# Nanobody design against a Neisseria gonorrhoeae glycosyltransferase family 2 protein

Target sequence: MQPLVSVLICAYNVEKYFAQSLATVVNQTWRNLDILIVDDGSTDGTLAIAKDFQKRDSRIKILAQAQNSGLIPSLNIGLDELAKSGGGGYIARTDADDIAAPGWIEKIVGEMEKDRSIIEMGAWREILSE

Starting nanobody, numbered sequentially along the chain: QVQLVESGGGLVQAGGSLRLSCTASGYTSSIIIMAWYRQAPGKERELVAAIFPNFSTIYADSVKGRFTISRDNTKNTVSLQMDSLKPEDTAVYYCNALDADYERDRVYDFWGQGTQVTVSS

Backbone model:
């Protein structure tokens, strides 16, 4: 019933905010989520936080880079991984230091459903918003 | 509005123990995470430990095995047991809670006033 939404999070040295941010993502009212974290070579506790969340939420997948490459390469790495997973549904992006409203995903999907006259091809792949 | 009140800070010798406590007072909807952060002089605030409603926990690598976070949901109290304290643990410790209000579609980010922990060598 709910289409899958893949949440892409690029993280680099955000240990100060990341536990709070991830808590708001895993507690979205939209339950059918796939959460992909790209750790861009963090040198602080960012990756450890991601792994601890993954232990308790099976929707989380982590791609850890050996070195920082920047936001754009990290986004491309994440998008390539999502494409390999068979796709289907929506892609939403959020910053690793943002606090998301509980209905964030539900609101985005609701807006996209209102605008369906533009796209009628099934899976929705190219939506990035906060 | 939620207010977080910390207690239990103080001066202790290296190797000693302290227990911090934080109680959330006021109306809450759904607290989705409670945590302790700390800030040493001249440094940024950092996560120390966090605990979820299901009692699962997160610890900073620097405190694993020495600190234990716990939660009493009936009193809305979170505690941090700090054992084997080191001078490097000297900081102001802050209690933090995120309260998700699903009816209003908002997350409220609450912080305590902070309690000083000083570990002498």

Every structure and binding outcome here comes from computation, not from experimental measurement.

## Across the CDR loops

Q: What do I33Y, S56P and A100V together do to complex formation with the target?

A: Complex formation is predicted to be favoured. In CDR1, Y33 keeps isoleucine's contacts with target A19 and A23 and adds Q20. In CDR2, P56 touches target D52 as well as R56, and in CDR3, V100 rests on target P102, which alanine only grazed. Framework Y37 gains contacts with target K16 and Y17, and binder E46 no longer sits near the like-charged target E15, though some packing on target I49 and D52 is lost. A fuller fit may explain the gain, but no single mutation can be credited. This variant becomes the template, the best design so far, on which further mutations are made.

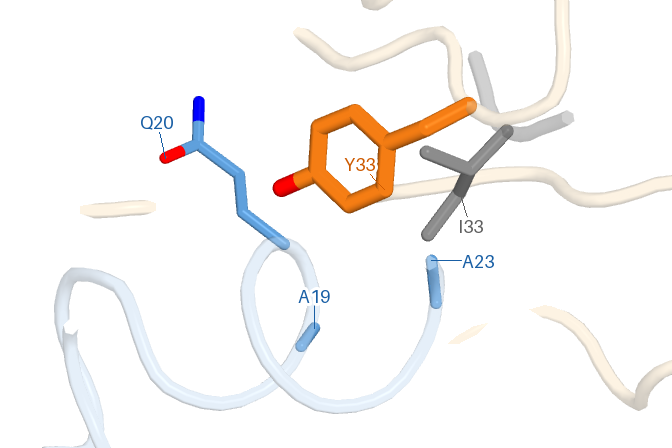
I33Y is shown with the old side chain in gray, the new one in orange, and target A19, Q20 and A23 in blue. Dashes in these pictures mark polar contacts in a single prediction; the text follows the consensus of the predictions, so the two can differ.

Q: In brief, what is the effect of F52R, L98F and Y102K on binding?

A: Strongly negative, by prediction. In the template, binder F52 lies against target A19, A23 and F53, binder L98 against target Q20, and binder Y102 against target T29 and P102. The variant cannot be placed reliably, perhaps because two aromatic rings on largely nonpolar patches give way to charges. The template stays.

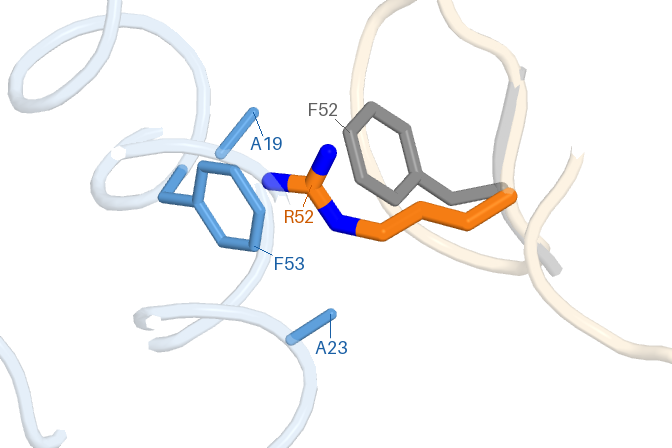
F52R is overlaid on the template's pose beside target A19, A23 and F53.

Q: Before F55G and R106D go on the order sheet, do they hurt binding?

A: Yes, predicted binding suffers badly. The CDR2 ring of F55 contacts target V26, F53, R56 and D57, whereas glycine only brushes R56. Binder position 106 hardly reaches target P102 with either side chain, so the missing ring is the likelier cause. Binder Y102 also loses its hydrogen bond to the backbone of target N27. Neither mutation is kept.

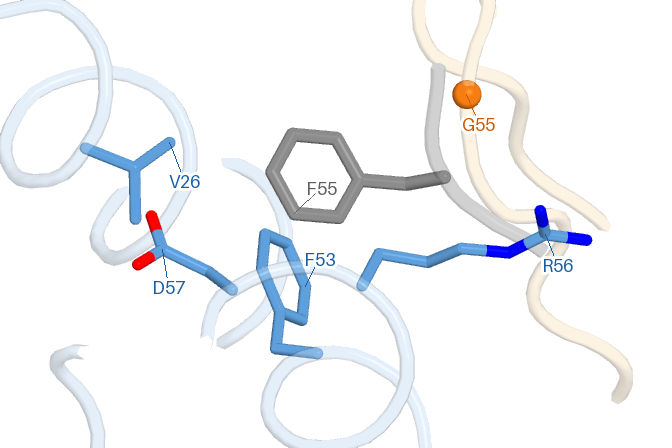
F55G is shown with target V26, F53, R56 and D57.

## CDR3 and the target's loops

Q: Would D105S, V107T and D109Y make the nanobody worse or better at binding?

A: Much worse, in the model. In the template, binder D105 forms a salt bridge with target K107 and a hydrogen bond to the backbone of target G103. Binder V107 touches target T24 and I99, and binder D109 also meets I99. No dependable arrangement emerges for the variant. Losing a charge pair and making a nonpolar contact more polar could both contribute. The template is unchanged.

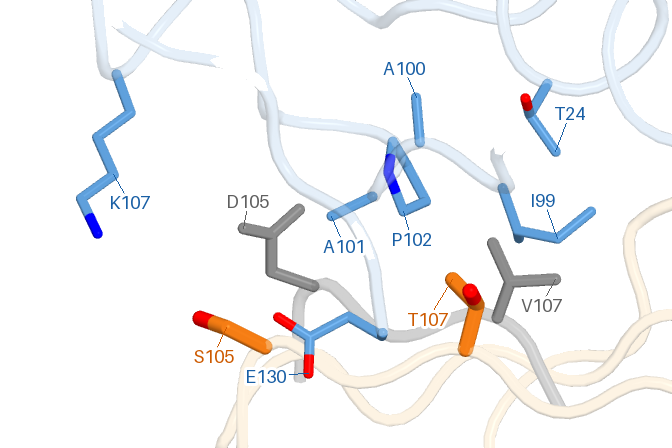
V107T and D105S appear with target residues including T24, I99, P102 and K107.

Q: How would P56Y and Y102M change engagement with the target?

A: They are predicted to weaken it greatly, leaving the binding geometry uncertain. Tyrosine replaces the compact, rigid CDR2 proline next to target D52 and R56. Methionine at binder position 102 has neither a flat ring for target T29 and P102 nor a hydroxyl for hydrogen bonding. Either change could be responsible, and both are dropped.

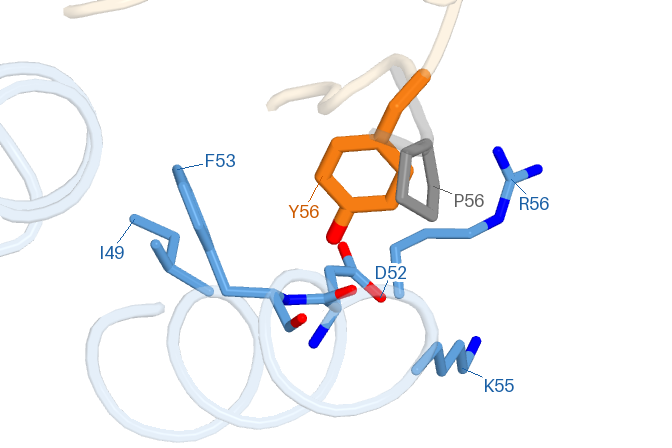
P56Y is overlaid on the template's pose near target I49, D52, F53, K55 and R56.

Q: With Y102D alone, does the binder become less sticky toward the target?

A: Yes, it is expected to be far less sticky, and it has no clear placement. The template's tyrosine covers target T29 and P102 and bonds to the backbone of target N27. Aspartate is probably too short and too polar to stand in for it. Binder Y102 stays.

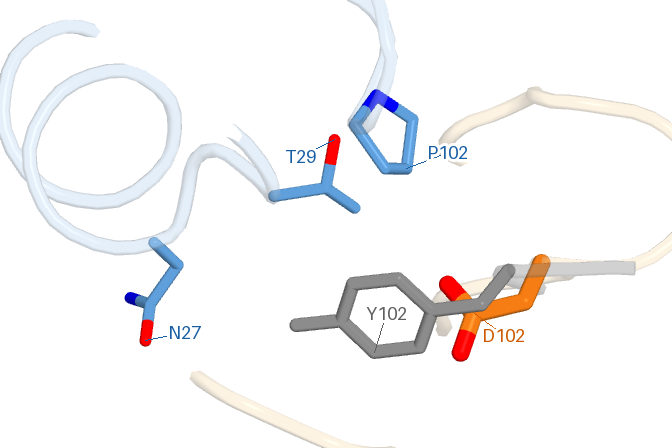
Y102D is shown beside target N27, T29 and P102.

## CDR1, CDR2 and the target's helices

Q: What outcome do you predict for complex formation with I32W and I58L?

A: Complex formation is predicted to be strongly disfavoured. In CDR1, W32 keeps target T24 and N27 but loses A23. In CDR2, L58 touches target D52 instead of the hydrophobic I49 and F53. Binder Y37, V100 and Y102 each lose a contact too, suggesting that the new shapes disturb the wider fit. The variant is set aside.

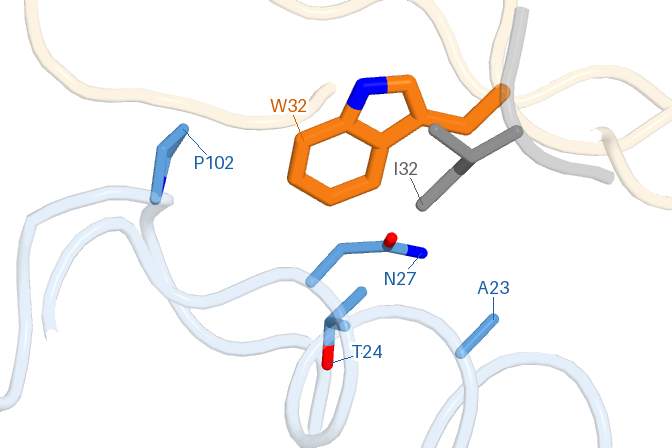
I32W appears with target A23, T24, N27 and P102.

Q: What is the predicted effect of N54D on binding?

A: Positive. The CDR2 asparagine only skims target R56, while D54 hydrogen-bonds to it through its own backbone. A negative charge may help settle the loop beside this arginine, although no salt bridge is modelled. Binder I32 and Y102 both lose their contacts with target N27, so the tyrosine's packing may matter more than its hydrogen bond. N54D joins the template.

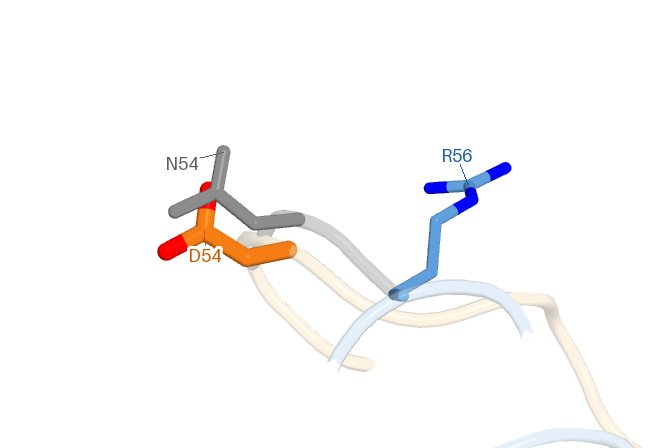
N54D is shown next to target R56.

Q: Before ordering F55G by itself on this template, should we expect it to hurt binding?

A: Yes, modelled binding suffers. Glycine gives up the ring's contacts with target V26, F53, R56 and D57 and makes no lasting ones of its own. Binder D54 also loses its hydrogen bond, and binder P56 its contact with target D52. The ring therefore seems to anchor its neighbours as well, and F55 is retained.

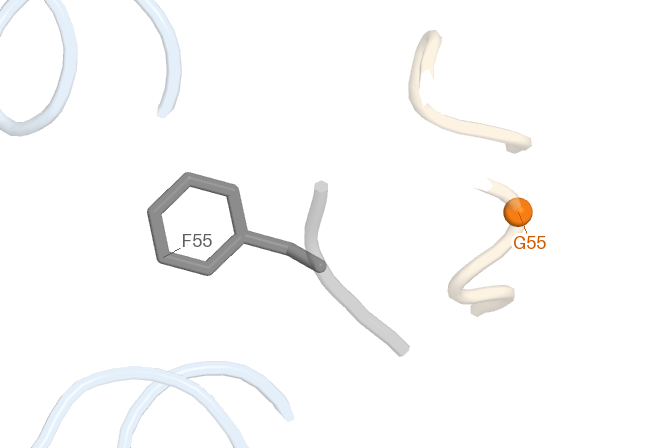
F55G is shown with the template overlaid on the new pose and no target residue near enough to draw.

Q: Hypothetically, would P56I, L98I and D109R make binding worse or better?

A: Worse, by prediction. CDR3 gains contacts: I98 adds target I99 to its contact with Q20, and R109 keeps target I99 while hydrogen-bonding to Q20. In CDR2, however, I56 loses target D52, D54 loses its bond to target R56, and F55 leaves target V26 and F53. The CDR2 losses appear to outweigh the gains, and the template stands.

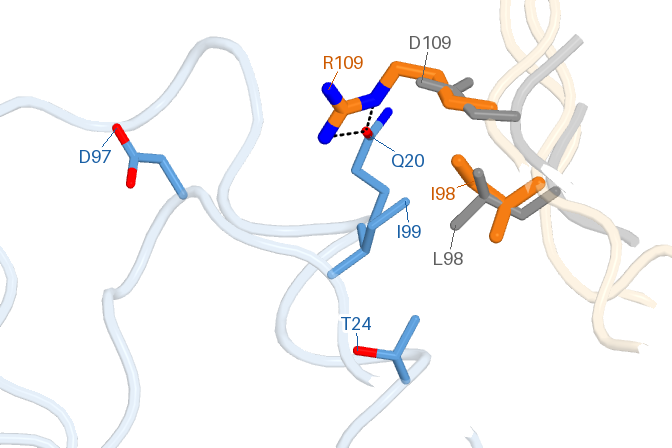
L98I and D109R appear with target Q20, T24, D97 and I99.

Q: How would P56E and Y102D alter the binder's engagement?

A: Computed engagement weakens sharply, with no trustworthy structure for the complex. Y102D removes the ring lying on target T29 and P102 and was already damaging alone. Glutamate would sit where proline meets both the acidic D52 and the basic R56 of the target, but its own effect cannot be separated. Neither is carried forward.

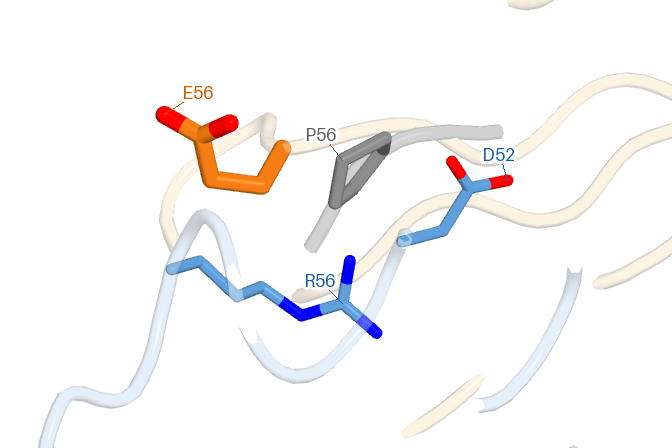
P56E is shown with target D52 and R56.

## The surface around target A23 and F53

Q: Do I32F, F52W and F55E make the binder less sticky?

A: Yes, far less sticky in the prediction, and its position is unresolved. Larger rings replace binder I32, which touches target A23 and T24, and binder F52, which touches target A19 and F53. Binder E55 would bring a charge to the patch holding target V26, F53 and the acidic D57. Crowding and lost hydrophobic contact are both plausible. All three are discarded.

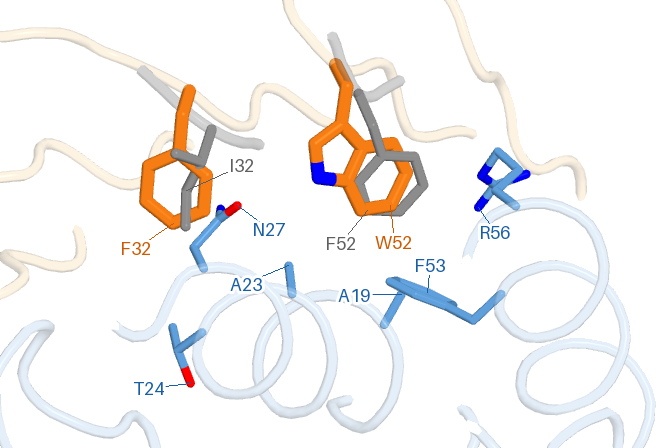
I32F and F52W appear with target A19, A23, T24, N27, F53 and R56.

Q: What happens to complex formation with I32T, Y33E and F55L?

A: It is predicted to be heavily disfavoured, with no reliable pose to inspect. Threonine and glutamate bring polarity where CDR1 meets target A19, Q20, A23 and T24, a helix face whose alanines offer no polar side-chain partners. Leucine stays hydrophobic but may not span the patch that binder F55 covers. The causes cannot be untangled, and the template remains.

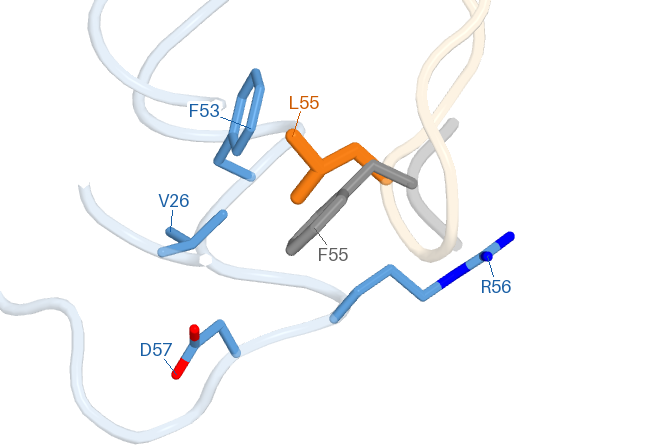
F55L is overlaid on the template's pose beside target V26, F53, R56 and D57.

Q: Briefly, how do D54Y and F55S affect binding?

A: The computed effect is very negative. Binder Y54 loses aspartate's backbone bond to target R56 and finds no stable contact. Binder S55 only grazes that arginine and leaves target V26, F53 and D57. This resembles the glycine variants and suggests that a small side chain cannot fill the site. Neither mutation is adopted.

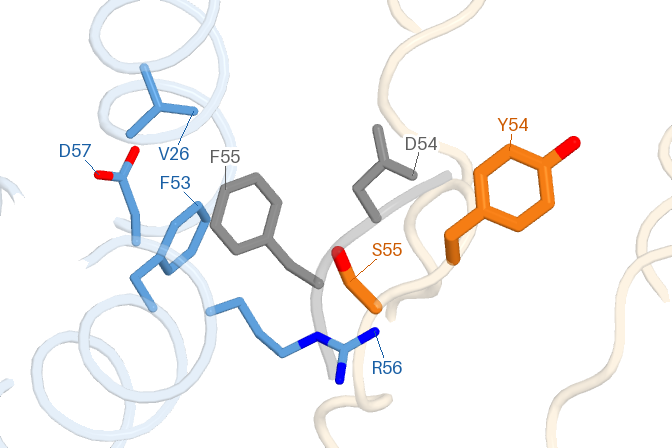
F55S and D54Y are shown with target V26, F53, R56 and D57.

Q: If F52H and D109Y go on the order sheet, will binding suffer?

A: Yes, it is expected to suffer severely. Binder H52 loses the packing on target A19 and F53 and scarcely reaches A23, while binder Y109 loses target I99. Hydrogen bonds from binder D54 to target R56 and from binder N96 to target Q20 also disappear. Histidine may be too polar here, though tyrosine could share the blame. The template is kept.

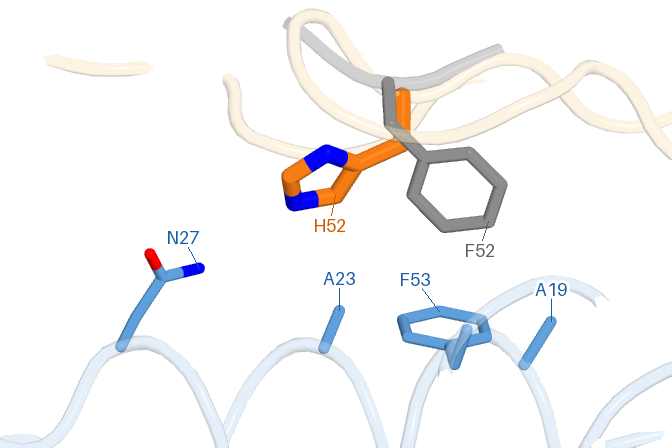
F52H appears with target A19, A23, N27 and F53.

Q: Would S30R and F52I make this a worse binder or a better one?

A: Better, according to the prediction. In CDR1, position 30 makes no persistent contact as serine or arginine. In CDR2, I52 keeps target F53 but gives up A19, so a hydrophobic side chain seems sufficient without a ring. The contacts do not explain the gain, and neither mutation is tested alone. Both enter the template.

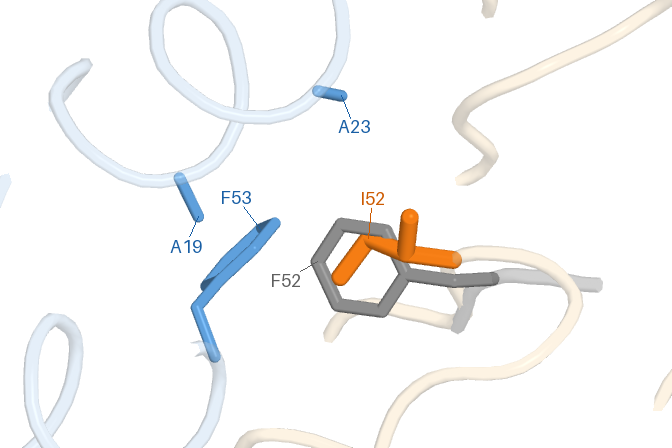
F52I is shown beside target A19, A23 and F53.

Q: What would F55V and P56W do to engagement with the target?

A: They weaken modelled engagement greatly. Binder V55 trades phenylalanine's broad packing for a hydrogen bond from its backbone to target R56. Binder W56 covers target V26, F53 and R56 but lacks proline's contact with target D52. Moving the aromatic ring one position along apparently does not replace the original pair. The template stays.

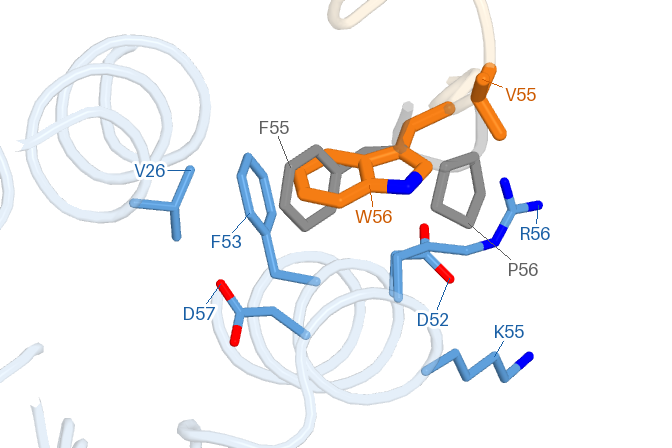
P56W and F55V appear with target V26, D52, F53, K55, R56 and D57.

## The whole interface

The best design carries S30R, I33Y, F52I, N54D, S56P and A100V. It is predicted to bind far better than the starting nanobody, and its interface is modelled with confidence.

Final sequence: QVQLVESGGGLVQAGGSLRLSCTASGYTSRIIYMAWYRQAPGKERELVAAIIPDFPTIYADSVKGRFTISRDNTKNTVSLQMDSLKPEDTAVYYCNALDVDYERDRVYDFWGQGTQVTVSS

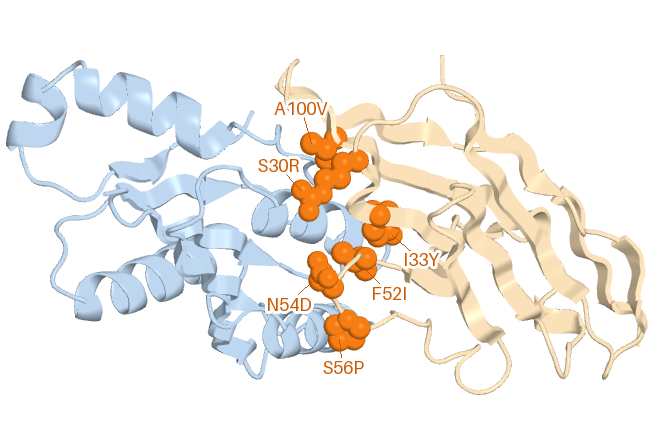
The final complex shows the target in pale blue and the binder in pale orange, with side chains that differ from the start as orange spheres.

The predictions favour two aromatic anchors, each supported by a single-mutation variant: binder F55 on target V26, F53, R56 and D57, and binder Y102 on target N27, T29 and P102. Aspartate at binder position 54, beside target R56, is the only individually demonstrated gain.

Other preferences are inferred from combined mutations. Along the target's helices, the predictions favour isoleucine at binder positions 32, 52 and 58, tyrosine at 33 and proline at 56. Against the target loop from I99 to G103, they favour binder V100, D105, V107 and D109. Positions never mutated also make contacts: binder Y37 and E44 engage target K16, and binder N96 hydrogen-bonds to target Q20.

The predictions argue against replacing either anchor with a small or charged side chain. Less conclusively, they also disfavour bulky rings at binder positions 32 and 56, polar residues at 32 and 52, and extra CDR3 contacts that come at the expense of CDR2's packing around target F53.